# Side-chain swaps in an antibody Fv against a YlxR domain-containing protein

The target was a YlxR domain-containing protein from Poribacteria bacterium.

Target sequence: MKLLKDVIRTCIGCRGKFSQKTLLRFVCQKNETLRIDNRRRLHGRGAYVCRSQPCIQKAFKAPRRINSLLRVQLTNEVIEPFEKVLLQWTEKSAGTTGKKEELS

Starting Fv, numbered sequentially along each chain: VH: EVQLVQSGAEVKKPGSSVKVSCKASGYTSIFYTMHWVRQAPGQGLEWIGEINLLYDTIKYNQKFKDRATLTVDKSTSTAYMELSSLRSEDTAVYYCAREDIFFAPLKFDVWGQGTLVTVSS VL: DIQMTQSPSSVSASVGDRVTITCKASQSVDDDLAWYQQKPGKSPKLLIYKGSSLQSGVPSRFSDSGSGTDFTLTISSLQPEDFATYFCQQLYSDPFTFGGGTKVEIK

A model of the two together, with the target as the first chain:
Amino acid sequence: MKLLKDVIRTCIGCRGKFSQKTLLRFVCQKNETLRIDNRRRLHGRGAYVCRSQPCIQKAFKAPRRINSLLRVQLTNEVIEPFEKVLLQWTEKSAGTTGKKEELS
Amino acid sequence: EVQLVQSGAEVKKPGSSVKVSCKASGYTSIFYTMHWVRQAPGQGLEWIGEINLLYDTIKYNQKFKDRATLTVDKSTSTAYMELSSLRSEDTAVYYCAREDIFFAPLKFDVWGQGTLVTVSS
Amino acid sequence: DIQMTQSPSSVSASVGDRVTITCKASQSVDDDLAWYQQKPGKSPKLLIYKGSSLQSGVPSRFSDSGSGTDFTLTISSLQPEDFATYFCQQLYSDPFTFGGGTKVEIK
């Protein structure tokens, strides 16, 4: 049984509820590193955020929430570089329009 | 506008190694996964492995794990696939192919032109 | 490893024909399936990917259907530039395996 189809998740930035396939997923591996998992294949608890700069910035202003959700204890030395990666990606996407599949 | 340009054709003897390069141009981001795929003459496509340029993670098709080595030089935007202990059945066209990490993964949307590797005595 | 079985191995068709190609996975691959077109001496070209999504620049006469294990690529009205070999690929689980190919030939 496949559990990922049309599952609703909460964006940790804006707290809106969306289909998980429209959100960026990230996980913590080995309790040490944050990784983007848009293939949805990495092990561990996932956190979800809209693929937008405001939502990413809001999410990463609350590192305790990220740590609580993922059940880890990451420091700013891990969290801040990861936020920077996500923000660089969204800046690049502003010059290249991504196409998002909408729910019918 | 992204192009993948591969190194030229090679003729190799059994037991030797080959290293194929794949240079990306027109896209300076490291936010992609580079895949390697081969195609023997008149045959289908076979996935060799992948290297994630953002996280430096590598996965191999188990068939090639002991003989294939994937690397990347981020400063030149060039990926490499090395295959050792070559045999005649390794004669194939070798392709690099790109998968985007952020927007639409799970597709190989840009392919190199291919590199023919011929293994013969 | 997930085996991908394509049928037929070849089909002879005329311009304007509707062509269908079948791809069967040895286990469910969800909707993590891509279709490629390859012309002689050229690299594969992506046509369709996950969720039956049409790649940018690909004509709308190309479509697919199916989920789980059984997938079908359809060319609704074959054009001269469509004579090529077509491959499916699963991207559900590594190794990311391909079907054996279907050659579409001029009749």

All structures and outcomes here were computed from predicted binding interfaces, and none was measured.

## Heavy-chain Y27F and T33R

Binding-wise, the variant with heavy-chain Y27F and T33R, both in CDR-H1, was predicted to be impaired. Y27 had rested against target K92 and T33 had grazed target R39, but the variant could not be placed reliably. An arginine near R39 may have been repelled, although the two swaps could not be judged separately. The starting Fv remained the working design.

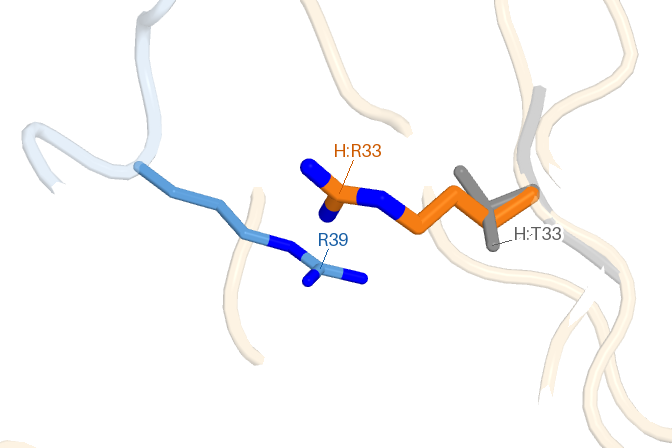
Heavy-chain T33R near target R39, overlaid on the earlier pose, with the old side chain gray, the new one orange and the target blue. Here and below, any dashes link polar atoms that lie close in one sampled model; the text follows the consensus of the predictions, so the two can differ.

## Light-chain L91I

Light-chain L91I was predicted to be unfavorable for binding. In CDR-L3, L91 had hydrogen-bonded to target R41 through its backbone; with isoleucine, no dependable pose emerged. Isoleucine branches closer to the backbone, so the loop may have relied on leucine's particular shape. Leucine stayed.

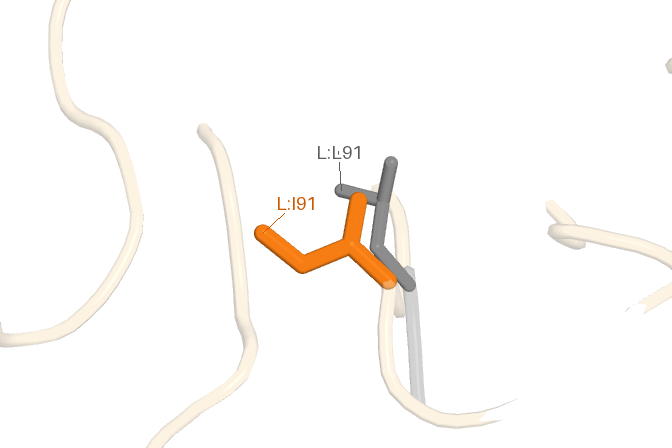
Light-chain L91I, with no target residue near enough to draw.

## Heavy-chain L54P

Heavy-chain L54P appeared to impair modelled binding and was dropped. L54, in CDR-H2, had lightly touched target I36 and V85, whereas the variant's placement was uncertain. Proline restricts the backbone and removes its amide hydrogen, which could have distorted the loop.

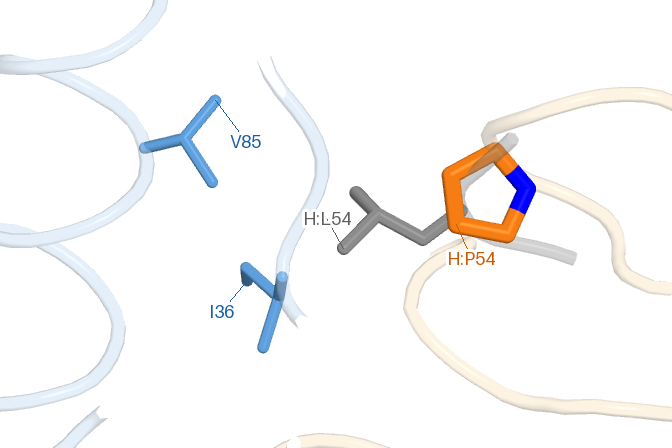
Heavy-chain L54P beside target I36 and V85.

## Heavy-chain Y27N and S29W

Predicted binding was essentially unchanged by heavy-chain Y27N and S29W. N27 only brushed target K92, where tyrosine had packed, and W29 lost serine's faint contact with that residue. Elsewhere in CDR-H1, T28 settled against K92 and F31 against target Q88, perhaps compensating. Neither swap was kept.

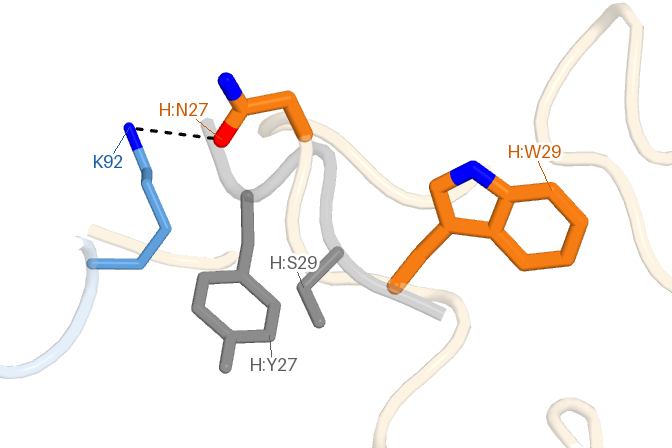
Heavy-chain Y27N and S29W near target K92, with the old binder overlaid on the new pose.

## Heavy-chain F103L

Heavy-chain F103L, in CDR-H3, was computed to be neutral for binding and was not adopted. Leucine preserved the backbone hydrogen bond to target R51 but lost the packing against target S93. The pose shifted, and heavy-chain Y55 gained packing against target I36. The ring at 103 therefore seemed dispensable.

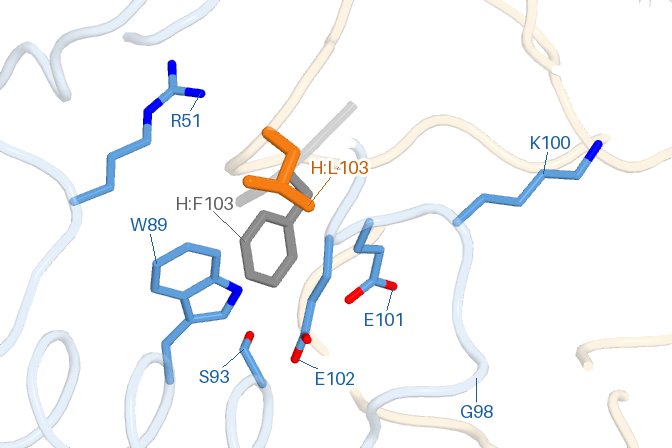
Heavy-chain F103L among target residues including R51, W89 and S93.

## Light-chain G51Q

Light-chain G51Q appeared to have no real effect on predicted binding. Although the pose moved, neither residue at this CDR-L2 position held a consistent contact with the target. The working design kept glycine.

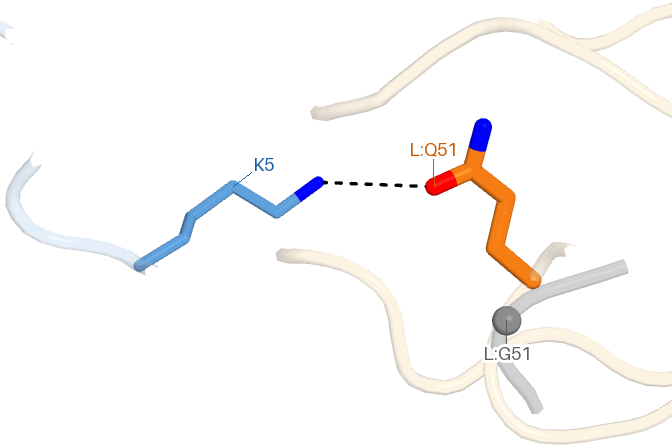
Light-chain G51Q with target K5.

## Heavy-chain F103G

Binding-wise, the heavy-chain F103G variant was predicted to be improved. Glycine gave up the hydrogen bond to target R51 and the packing against S93, only skimming target N38 and R51. As the pose shifted, heavy-chain F31 traded target V85 for Q88.

These contacts did not readily explain the gain. Removing the side chain may have let CDR-H3 settle in a way that neither phenylalanine nor leucine allowed. F103G entered the working design.

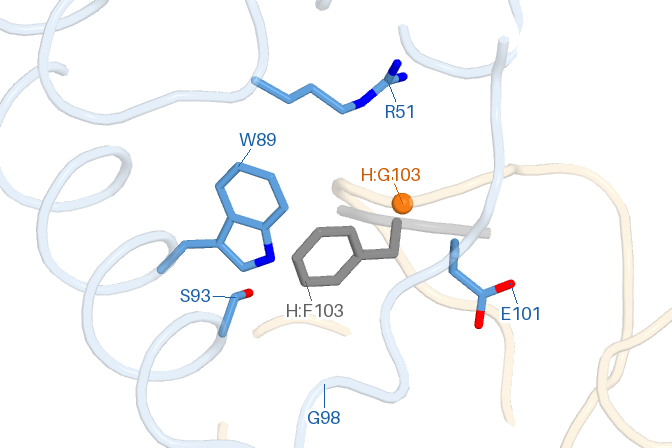
Heavy-chain F103G among target residues including R51, W89 and S93.

## Heavy-chain T33D

Heavy-chain T33D was predicted to be favorable for binding. Where threonine had scarcely reached target R39, aspartate formed a salt bridge. Heavy-chain E50 and E99 had already paired with this loop arginine in the starting Fv, and further negative charge plausibly suited it.

The pose moved again. Heavy-chain Y55 hydrogen-bonded to the backbone of target L34, and the heavy-chain G103 backbone to target R51, while heavy-chain Y27 and F102 lost their packing against target K92 and L24, respectively. T33D was carried forward.

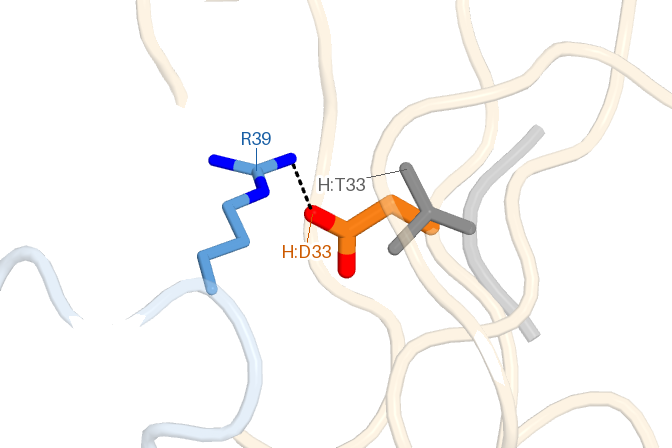
Heavy-chain T33D beside target R39.

## Heavy-chain F31L

Heavy-chain F31L appeared to impair predicted binding severely. F31, in CDR-H1, had lain across Q88, W89 and K92 on a target helix, and leucine held only W89. Hydrophobicity alone seemed insufficient, probably because spanning that surface took a broad, flat ring. Phenylalanine stayed.

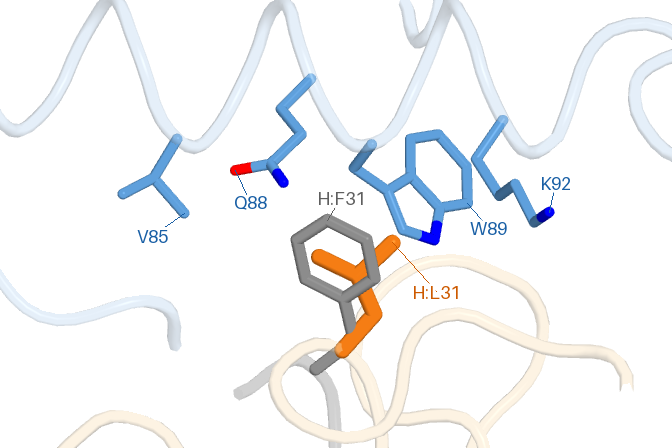
Heavy-chain F31L with target V85, Q88, W89 and K92.

## Heavy-chain F102Y

Modelled binding was greatly impaired in the heavy-chain F102Y variant, which was discarded. F102, in CDR-H3, had nestled among target I36, V85, L86 and W89 while its backbone hydrogen-bonded to target N38 and R51. Tyrosine yielded no trustworthy pose. Its added hydroxyl may have lacked room or a polar partner in this hydrophobic pocket.

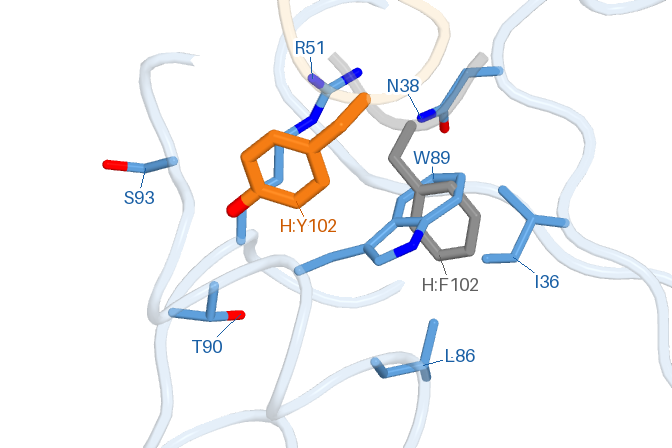
Heavy-chain F102Y among target residues including I36, N38, R51, L86 and W89.

## Heavy-chain F31Q

Heavy-chain F31Q was predicted to be strongly unfavorable for binding and was set aside. Phenylalanine had covered target Q88, W89 and K92, but with flexible, polar glutamine the complex could not be modelled with confidence. Together with F31L, this suggested a preference for an aromatic ring.

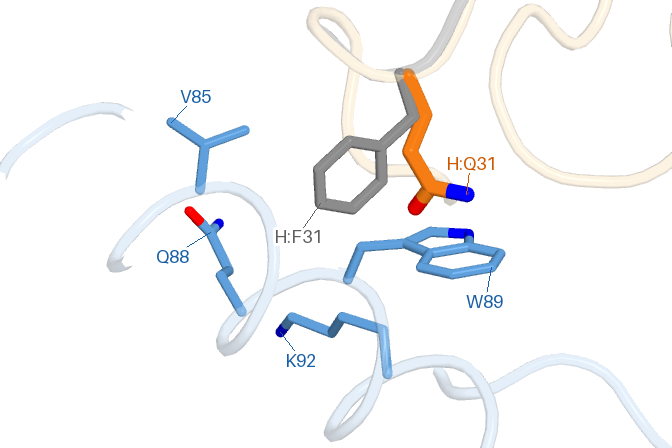
Heavy-chain F31Q overlaid on the earlier pose, with target V85, Q88, W89 and K92.

## Heavy-chain Y27I

Heavy-chain Y27I appeared to weaken computed binding sharply, so tyrosine stayed. Y27 had no stable target contact in the working design, and the variant had no reliable pose, so contacts offered no explanation. Isoleucine might have altered the shape of CDR-H1, which also carried F31.

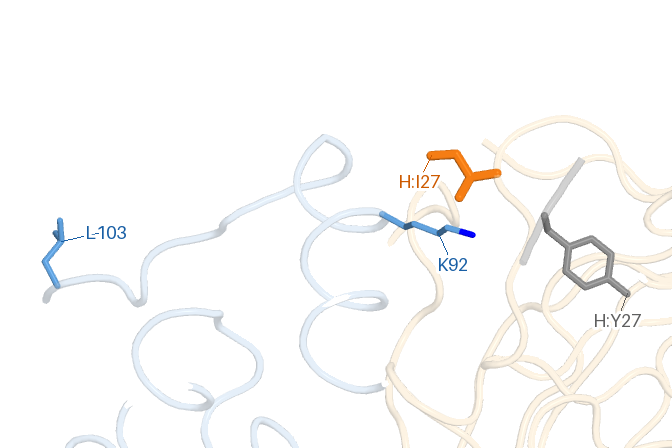
Heavy-chain Y27I with target K92 and L103.

## Heavy-chain T28F and light-chain L91Q

Binding-wise, the design with heavy-chain T28F and light-chain L91Q was predicted to be greatly impaired. F28 lost threonine's glancing contacts with target Q88 and K92, and Q91 merely brushed target R41, without leucine's backbone hydrogen bond.

In the heavy chain, Y27 regained target K92 and the G103 backbone bonded to target N38, but Y55 lost its bond to target L34. This design alone could not apportion the damage, and both swaps were dropped.

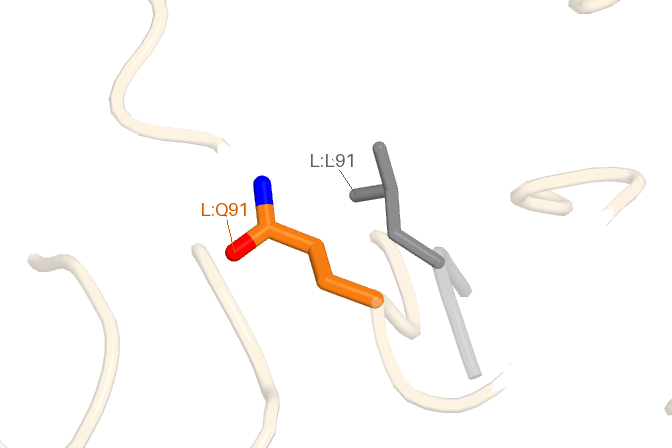
Light-chain L91Q, with no target residue within drawing range.

## Heavy-chain T57D

Heavy-chain T57D was computed to be favorable for binding. In CDR-H2, threonine's marginal contact with R35, on a target strand, became a salt bridge. The charge pairing presumably outweighed the loss of a backbone hydrogen bond from heavy-chain I101 to target N38. T57D joined the working design.

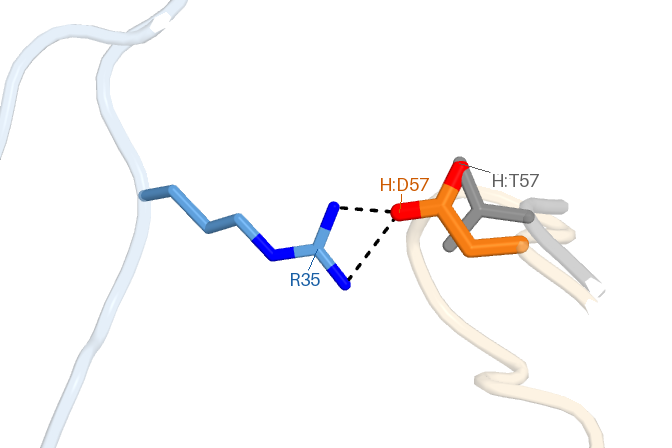
Heavy-chain T57D beside target R35.

## Heavy-chain Y55D

Heavy-chain Y55D appeared to impair predicted binding and was not kept. This CDR-H2 tyrosine had packed against target T33 and R35 and hydrogen-bonded to the target L34 backbone. Aspartate replaced all that with a salt bridge to R35.

Heavy-chain D57 gained packing against R35, and heavy-chain I101 engaged target I36 and N38, without making up the difference. With D57 already paired to R35, another acid probably offered less than the tyrosine had.

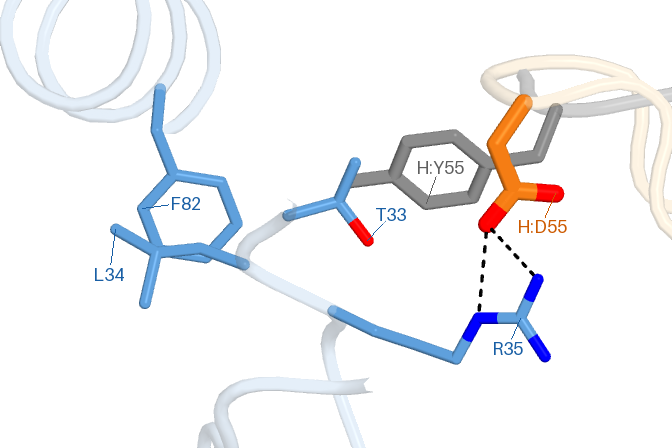
Heavy-chain Y55D with target T33, L34, R35 and F82.

## Heavy-chain I30L and light-chain S52T

Predicted binding was impaired by heavy-chain I30L with light-chain S52T, and neither was retained. Position 30 grazed target Q88 before and after, while position 52 had no lasting target contact in either form. Heavy-chain I101 even recovered its backbone bond to target N38, so the contacts left the decline unexplained.

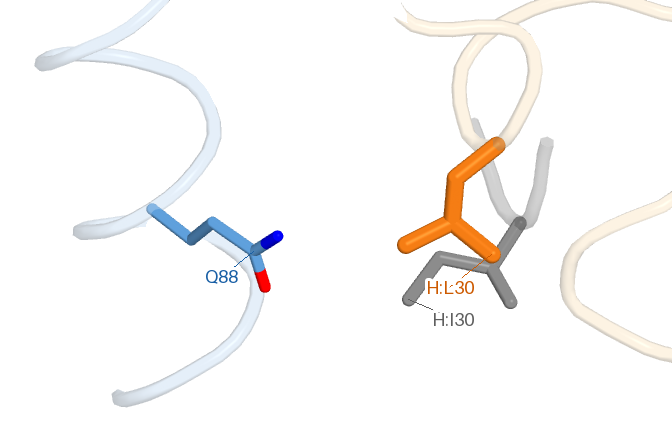
Heavy-chain I30L near target Q88.

## Heavy-chain D33W and light-chain Y92D

Together, heavy-chain D33W and light-chain Y92D were predicted to be favorable for binding. W33 exchanged the salt bridge to target R39 for packing, and D92 kept tyrosine's backbone hydrogen bond to target R41. Heavy-chain I101 gained packing against target I36 and a backbone bond to N38, and light-chain F96 came back against R39.

Arginine's flat, charged end can suit an aromatic ring as well as an acid, and D92 added negative charge near R41. Either effect might have helped, but neither swap was tested alone. Both entered the working design.

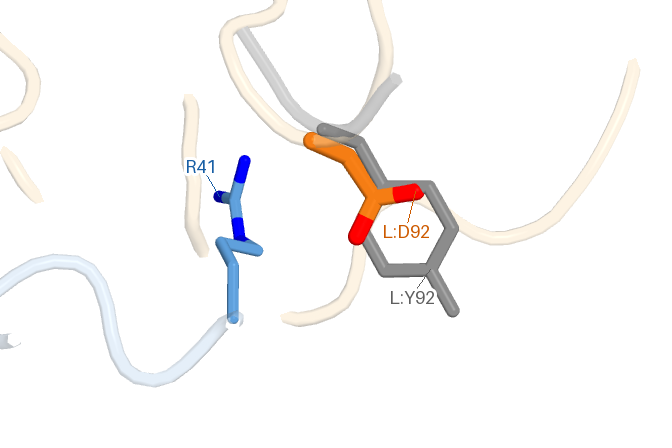
Light-chain Y92D beside target R41.

## Light-chain L91Q

Light-chain L91Q on its own appeared to impair modelled binding severely and was rejected. Its backbone bond to target R41 survived, but CDR-H3 contacts changed. Heavy-chain F102 traded target V85 for L24, the G103 backbone bond moved from target R51 to N38, and P105 stopped packing against N38. Since isoleucine had also fared poorly, leucine may have fitted especially well as a support for the neighboring loop.

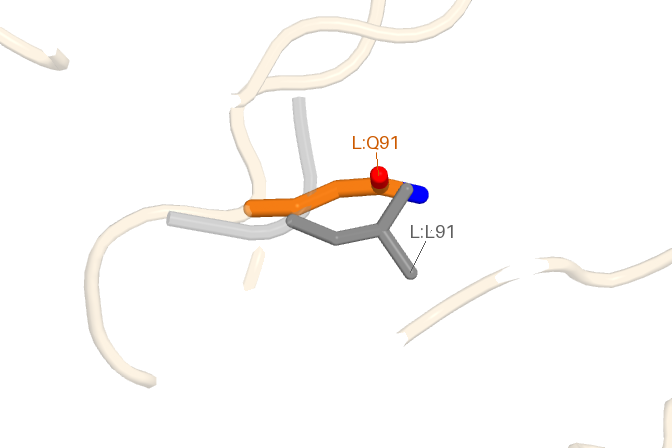
Light-chain L91Q, with no target residue close enough to show.

## The resulting design

The best design carried heavy-chain T33W, T57D and F103G with light-chain Y92D, and was predicted to bind far better than the starting Fv, with a confidently modelled interface.

Final sequence: VH: EVQLVQSGAEVKKPGSSVKVSCKASGYTSIFYWMHWVRQAPGQGLEWIGEINLLYDDIKYNQKFKDRATLTVDKSTSTAYMELSSLRSEDTAVYYCAREDIFGAPLKFDVWGQGTLVTVSS VL: DIQMTQSPSSVSASVGDRVTITCKASQSVDDDLAWYQQKPGKSPKLLIYKGSSLQSGVPSRFSDSGSGTDFTLTISSLQPEDFATYFCQQLDSDPFTFGGGTKVEIK

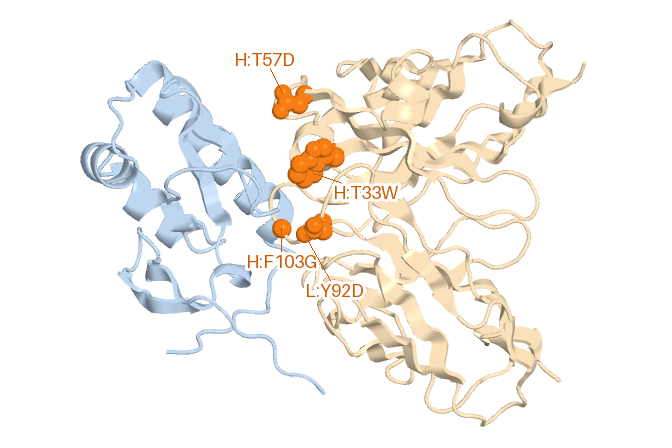
The final complex, with the target pale blue, the binder pale orange and side chains differing from the start as orange spheres.

## What this target wanted from a binder

At the target's helix, the predictions favored phenylalanine at heavy-chain 31, across target Q88, W89 and K92, and at heavy-chain 102, among target I36, V85, L86 and W89. Glycine was preferred next door at 103.

Around the target's arginines, they favored acids combined with packing. Target R35 took heavy-chain D57 and Y55. Target R39 took heavy-chain E50 and E99 as charge partners, with heavy-chain W33, P105 and L106 and light-chain F96 against it. Target R41 took light-chain D32 and the backbones of light-chain L91 and D92.

The predictions argued against removing the rings at heavy-chain 31 or 55, adding a hydroxyl at 102, or placing proline at 54. They also disfavored heavy-chain Y27I and both replacements of light-chain L91, positions whose side chains seemed to matter despite little direct contact with the target.